# Designing a minibinder against a Marininema transcriptional regulator

The target was a BadM/Rrf2 family transcriptional regulator from Marininema.

Target sequence: MRIKSSMEQAVYTLLLLARLPGHTSLTAEAISERMGTSPSYFKKGMRQLVQAGLVRSSTGIRGGFSLSRPPSAITLLDIFLAVEGHGSLYQDGGVHDRVLHSDSSTRCILSTVMYRAESAWKQELAKETLSSMLEELQHKYPSDCLKTMDEWIHLQIERVE

Starting minibinder: MSISKKEFNEELSDLATQISNEIDYLEEVRDKYSKDKKASAVLKRIIDILEEAFYAIMELRNQ

The predicted pose of the binder on its target:
Amino acid sequence: MRIKSSMEQAVYTLLLLARLPGHTSLTAEAISERMGTSPSYFKKGMRQLVQAGLVRSSTGIRGGFSLSRPPSAITLLDIFLAVEGHGSLYQDGGVHDRVLHSDSSTRCILSTVMYRAESAWKQELAKETLSSMLEELQHKYPSDCLKTMDEWIHLQIERVE
Amino acid sequence: MSISKKEFNEELSDLATQISNEIDYLEEVRDKYSKDKKASAVLKRIIDILEEAFYAIMELRNQ
Repeated sequence: MRIKSSMEQAVYTLLLLARLPGHTSLTAEAISERMGTSPSYFKKGMRQLVQAGLVRSSTGIRGGFSLSRPPSAITLLDIFLAVEGHGSLYQDGGVHDRVLHSDSSTRCILSTVMYRAESAWKQELAKETLSSMLEELQHKYPSDCLKTMDEWIHLQIERVE
Repeated sequence: MSISKKEFNEELSDLATQISNEIDYLEEVRDKYSKDKKASAVLKRIIDILEEAFYAIMELRNQ
């Protein structure tokens, strides 16, 4: 299984927004430029985050983005579901019923195992919040990394005003 | 029959999804025909208009 770069970009977009001073926002152009991603690919991810209720857009054509919920109320599972969708990773192809000549509504044995495995790793994502990710960044990386990110944020905020 | 806030928001969400899908499709078309500068510029304008509509719908849902 391979989690796509859309998950990575969404997490770091939200981490940037979590660093915003109160009542401020960042434009999609600023965020996509910071991340070095194509504008169209980034904008798709942003629409997913807004539709999922994780990001709020401000009014106007050149509006910005900010978090819709506190960082403590956003889990990595919320982010995953926003960009990857609610569909199960495993889809029953009907092979179980054909091999066993069954038309029972009982869930097949392979589907049961795969569902349980998917639930387990989703539960791990649900334990992590944007807040816990921010704490890990502060603990694991030198404060200069967060300082340069905050300085960049303040430059972007000043350009919008 | 009155439309509940929940039903209205679901309709807005469905509409936003449709618009987002059209934006994605138009971006693909624009990439395929990027050498036609005039068509590419018009497609970008259409995409920008649809982006505005998407966010207006999301703003309405948030009320």

Every structure and binding outcome described here was computed, and none was measured in the lab.

## The first helix and the target's basic patch

The first candidate combined Ser13Asn with Ser20Asp and was predicted to strengthen binding. Binder position 13 kept its backbone hydrogen bond to the target's Gln51. Ser20 had hydrogen-bonded to target Arg47, whereas Asp20 formed salt bridges with both Arg47 and Lys44. The binder's Glu51 also paired with target Lys43. Adding negative charge beside these positive side chains plausibly helped, though neither replacement was tested alone. This became the working design.

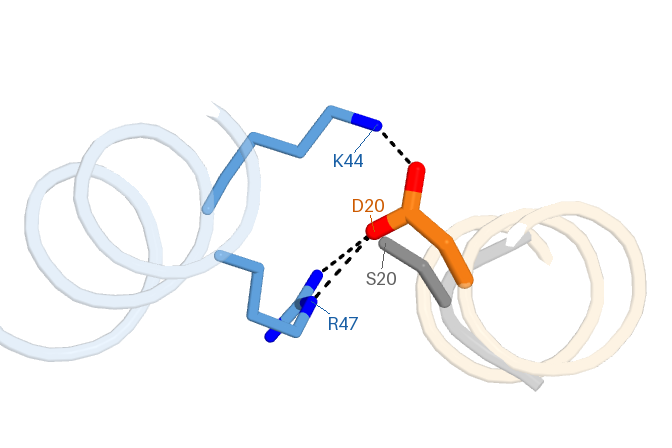
Ser20Asp beside target Lys44 and Arg47, with the old side chain in gray, the new one in orange and target residues in blue. Throughout, dashed lines are the polar contacts of just the one model drawn; only those that persist from model to model count as bonds in the text.

## Positions away from the target

Val29Leu and Glu52Gly together left predicted binding essentially unchanged. Neither binder position touched the target consistently, before or after. The binder's Glu59 picked up a hydrogen bond to the backbone of target Thr59, without apparent benefit, and the working design stayed as it was.

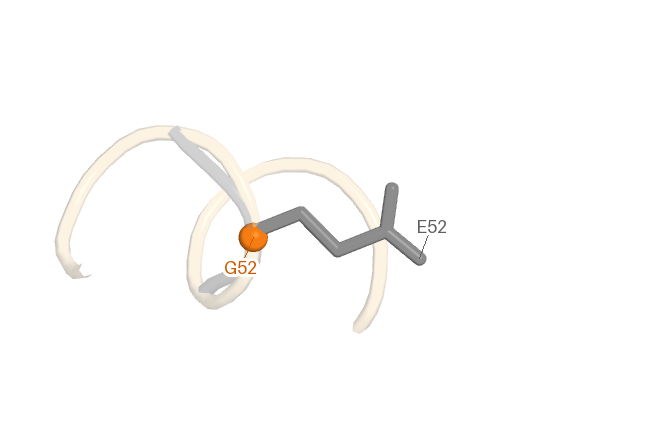
Glu52Gly, with no target residue close enough to be drawn.

## Contacts along the second helix

With Ile23Glu and Met58Glu, the modelled interaction got much weaker. Glu23, on the binder's first helix, stayed against target Arg47 and added a salt bridge. Glu58, on the second, still lay against target Val50 and Gln51, but put a charge where methionine had offered a greasy surface. Nearby, the binder's Arg61 lost its hydrogen bond to the Val50 backbone, and its Glu51 separated from target Lys43. The cost of stripping water from the new carboxylates may have outweighed the added salt bridge.

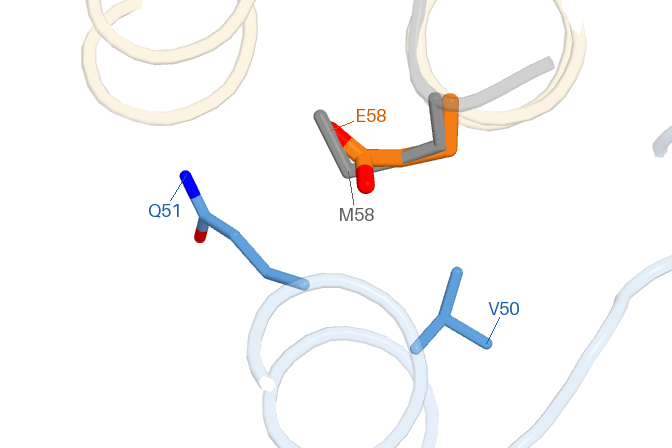
Met58Glu next to target Val50 and Gln51.

Next came Ala41Ser with Glu59Arg, a pair expected to enhance affinity. Binder position 41 had no lasting target contact in either form. Glu59 had only grazed the target's Thr59, in a loop, while Arg59 rested against it and hydrogen-bonded to Ser57 on the adjoining strand. Arginine's reach and hydrogen-bond donors made it the likelier contributor, even though binder Glu51 lost its salt bridge to target Lys43. Both replacements entered the working design.

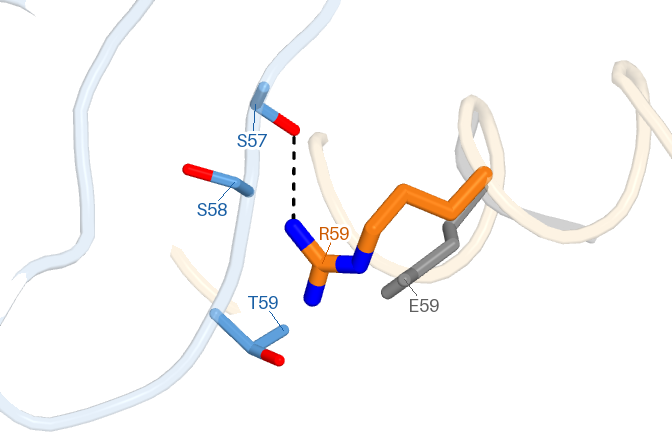
Glu59Arg beside target Ser57, Ser58 and Thr59.

A candidate carrying Asp31Ser and Glu51Asp performed about as well as the working design in silico. Binder position 31 remained clear of the target. The shorter Asp51 kept the salt bridge to target Arg47 but no longer leaned on Lys43, which paired with the binder's Asp48 instead. Either acid seemed acceptable at position 51 in this setting, and the replacements were not kept.

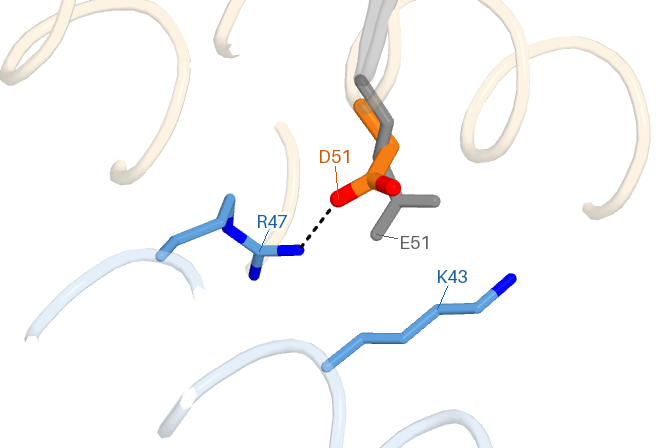
Glu51Asp near target Lys43 and Arg47.

Ala16Gly together with Tyr55Lys was predicted to impair binding severely. The complex could no longer be modelled reliably, so there were no new contacts to interpret. The binder's Ala16 had merely brushed target Gln51, but Tyr55 had nestled among target Arg47, Val50, Ser57 and Phe65. Lysine would bring positive charge into that partly hydrophobic site, close to an arginine, and glycine may also have loosened the first helix.

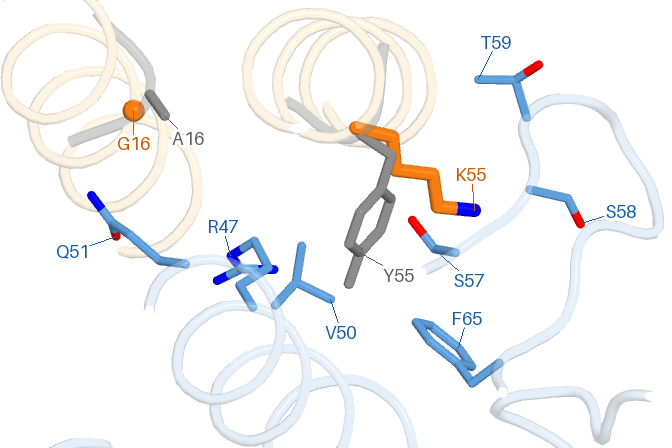
Tyr55Lys and Ala16Gly, with target residues including Arg47, Val50, Gln51, Ser57 and Phe65.

The combination of Glu51Asp, Tyr55Phe and Arg59Tyr underperformed by a wide margin in silico. The binder's Asp51 bridged to target Lys43 and Arg47, and Phe55 retained the tyrosine's neighbors while also reaching target Met46. Tyr59 still touched target Thr59 but lacked the hydrogen bond to Ser57. Since Glu51Asp had been tolerated earlier, suspicion fell on the loss of Arg59 or of the Tyr55 hydroxyl, which this candidate could not separate.

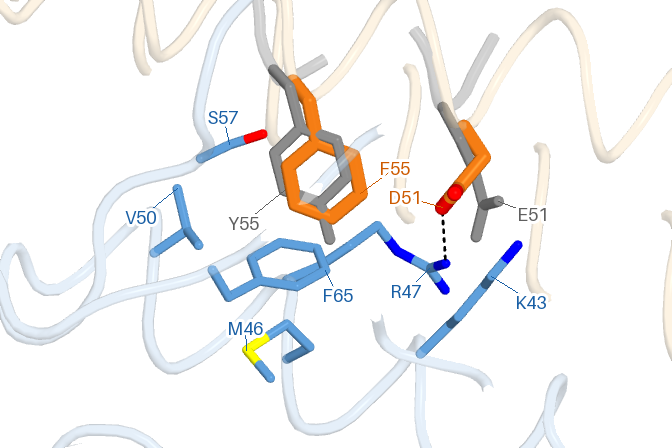
Tyr55Phe and Glu51Asp among target Lys43, Met46, Arg47, Val50, Ser57 and Phe65.

## Around the target's Gln51

Introducing Asn13Glu, Thr17Glu and Ala56Glu was expected to reduce affinity. Binder positions 13 and 17 both gave up their hydrogen bonds to target Gln51, and the binder's Phe54 lost touch with it too. Glu56 made only a glancing contact with target Thr59. Although binder Glu51 regained its salt bridge with target Lys43, the looser hold on the neutral glutamine probably mattered more.

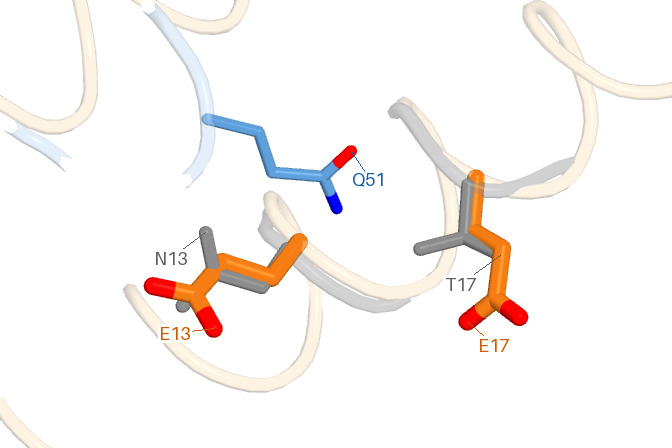
Asn13Glu and Thr17Glu beside target Gln51.

## The binder's outer surface

The candidate with Ser4Ala, Glu22Ala and Glu52Gly outperformed the working design in silico. None of these binder positions had a stable contact with the target before or after, so the contacts did not explain the gain. Alanine favors helices and might have steadied the first one, but that is conjecture. All three replacements were carried forward in the new working design.

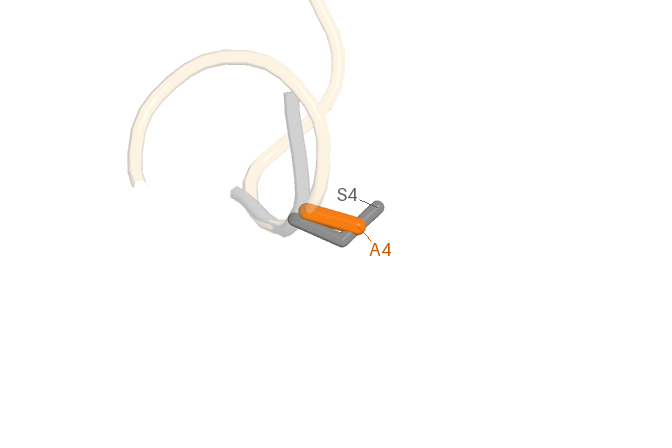
Ser4Ala, with no target residue near enough to be shown.

## Facing the target's helix and strands

Glu27Asp, Tyr55Met and Arg61Glu were predicted to weaken binding drastically, and no trustworthy bound arrangement emerged. The binder's Glu27 had only skimmed target Ser40, so the other positions had more to lose. Methionine removed the ring that had sat against target Val50 and Phe65. Arg61 had hydrogen-bonded to the target backbone at Val50 and Gln51, and glutamate cannot normally donate such bonds to carbonyl oxygens. Either loss could have contributed.

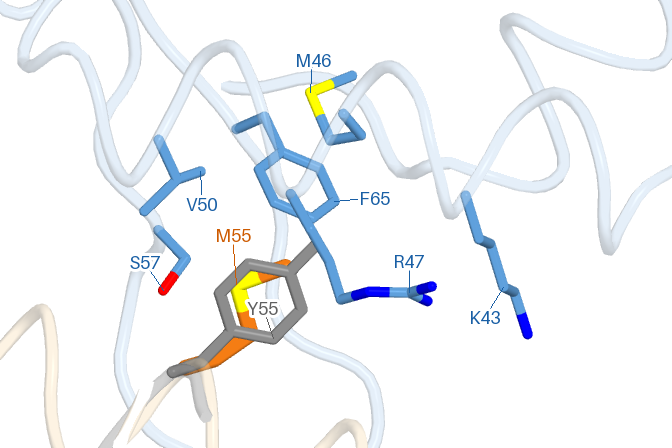
Tyr55Met among target Lys43, Met46, Arg47, Val50, Ser57 and Phe65.

When Glu27Leu was paired with Glu51Trp, the modelled interaction became far weaker. The binder's Leu27 was as marginal to target Ser40 as the glutamate had been. Trp51 lay against target Lys43 and Arg47 but could not preserve the salt bridge to the arginine. A large ring seemed a poor substitute for an acid here, though the candidate removed negative charge at both positions.

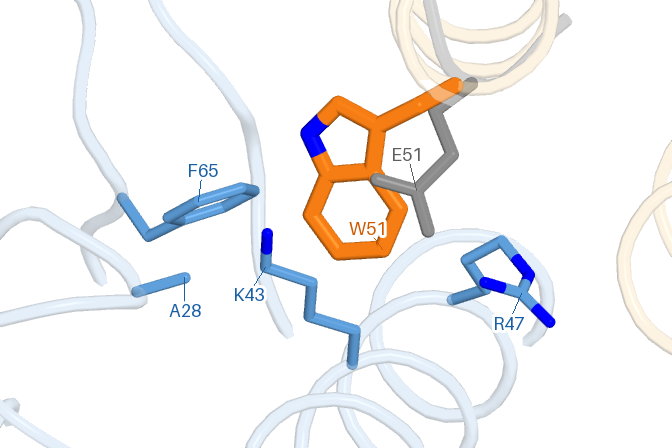
Glu51Trp near target Lys43, Arg47 and Phe65.

Thr17Leu plus Arg59His was expected to reduce affinity sharply. Without a hydroxyl, the binder's Leu17 could not hydrogen-bond to target Gln51, and binder Phe54 again lost contact with that residue. His59 stayed against target Thr59 but, like tyrosine before it, made no hydrogen bond to Ser57. Polar links thus disappeared from both binder helices, a likely reason for the drop.

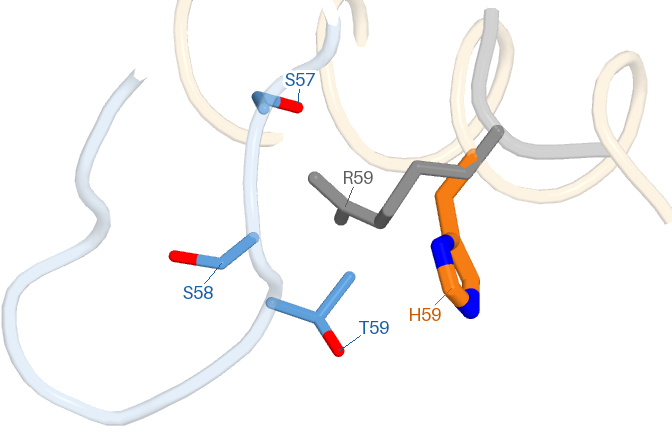
Arg59His beside target Ser57, Ser58 and Thr59.

## Around the target's Arg47

A candidate with Thr17Met and Ile23Trp underperformed heavily in silico. Met17 lost the hydrogen bond to target Gln51, and the binder's Phe54 contact went with it. Ile23 had rested on target Arg47, whereas Trp23 spread across Lys43 as well. Meanwhile, binder Glu51 lost its salt bridge to Arg47 and Tyr55 lost touch with the same residue, suggesting that the bulky ring had crowded the arginine's other partners.

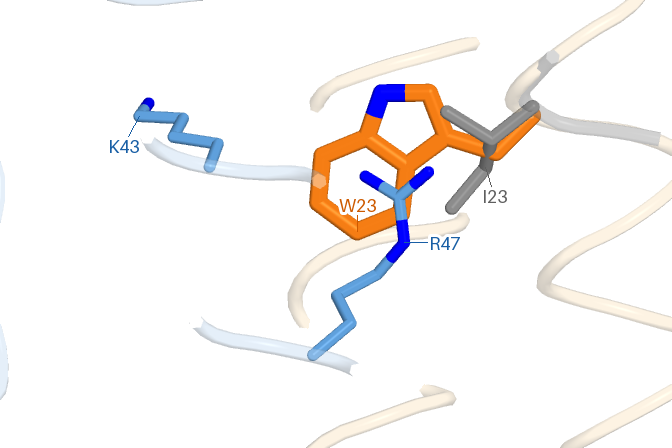
Ile23Trp next to target Lys43 and Arg47.

Thr17Ile and Asp24Glu were jointly predicted to impair binding. Isoleucine branches like threonine but has no hydroxyl, and target Gln51 once more lost its links to binder positions 17 and 54. The binder's Asp24 had formed salt bridges with target Lys44 and Arg47, while the longer Glu24 bridged only to Arg47. Preserving rough shape and charge apparently was not enough.

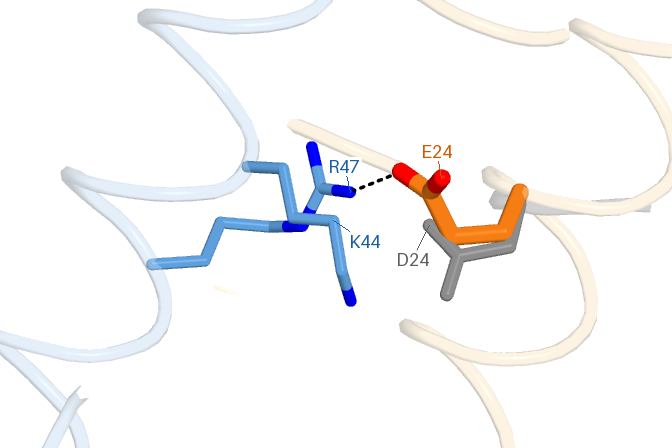
Asp24Glu beside target Lys44 and Arg47.

With Glu27Asn and Phe54Tyr, the modelled interaction got weaker. Binder position 27 remained on the fringe of target Ser40. Phe54 had lain against target Arg47 and Gln51, and Tyr54 kept the Arg47 contact while hydrogen-bonding to its backbone and to Gln51. These contacts did not account for the decline, but they showed that extra hydrogen bonds need not yield a better prediction.

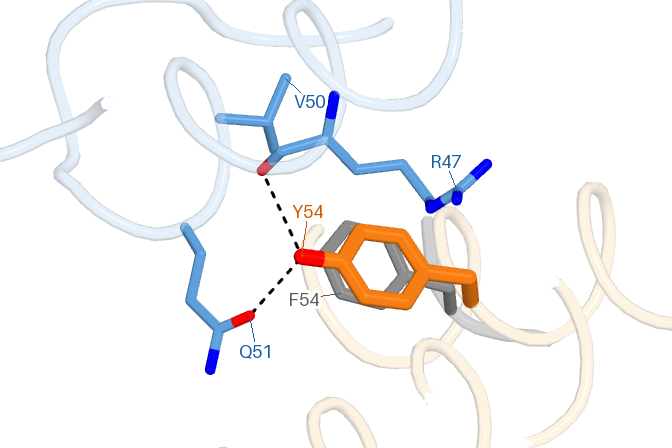
Phe54Tyr among target Arg47, Val50 and Gln51.

The pairing of Asp24Ser and Tyr55Leu was predicted to weaken binding. The binder's short, neutral Ser24 gave up the salt bridges to target Lys44 and Arg47. Leu55 still met target Val50, Ser57 and Phe65 but no longer reached Arg47, while binder Phe54 gained a contact with Val50. Leucine seemed able to fill part of the tyrosine's site, yet both replacements drew support away from the target's arginine.

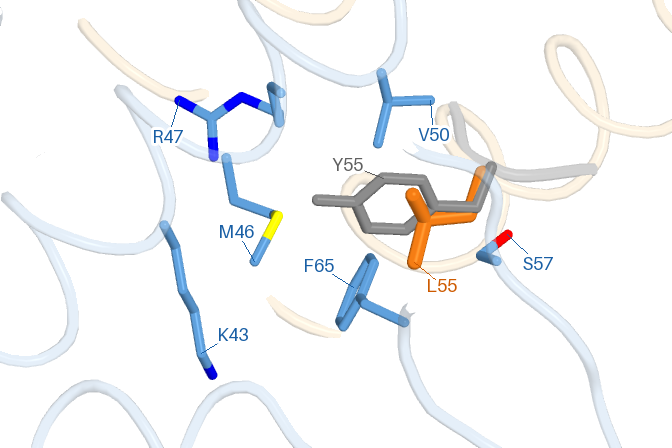
Tyr55Leu among target Lys43, Met46, Arg47, Val50, Ser57 and Phe65.

## The whole interface

The best design overall carried Ser4Ala, Ser13Asn, Ser20Asp, Glu22Ala, Ala41Ser, Glu52Gly and Glu59Arg. It far outperformed the starting minibinder in silico, and its interface was modelled with confidence.

Final sequence: MSIAKKEFNEELNDLATQIDNAIDYLEEVRDKYSKDKKASSVLKRIIDILEGAFYAIMRLRNQ

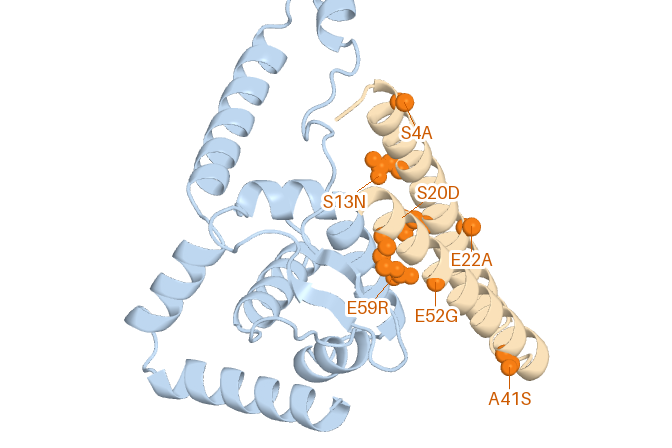
The final complex, with the target in pale blue, the binder in pale orange and side chains that differ from the start as orange spheres.

Because replacements always came in groups, the preferences at individual positions are inferences. Opposite the target's Lys43, Lys44 and Arg47, the predictions favored acids on the binder: aspartate at 20 and 24, and glutamate or aspartate at 51. They also favored a moderately sized hydrophobic residue, Ile23, against Arg47.

Around the target's Val50 and Phe65, the preferred binder surface was aromatic and hydrophobic, built from Phe54, Tyr55 and Met58. Every candidate that replaced Tyr55 had weaker predicted binding. Polar contacts framed this core, with the backbone of binder residue 13 and the Thr17 hydroxyl holding target Gln51, Arg59 reaching target Ser57, and Arg61 binding the target backbone at Val50 and Gln51.

The predictions argued against charged residues at binder positions 55 and 58, tryptophan at 23 or 51, and giving up either arginine at 59 or 61. They likewise disfavored replacing Thr17, which each time cost both its own hydrogen bond and the Phe54 contact with target Gln51. Overall, they favored acids aimed at the target's basic residues, nonpolar packing around its Val50, and hydrogen-bond donors at the edges.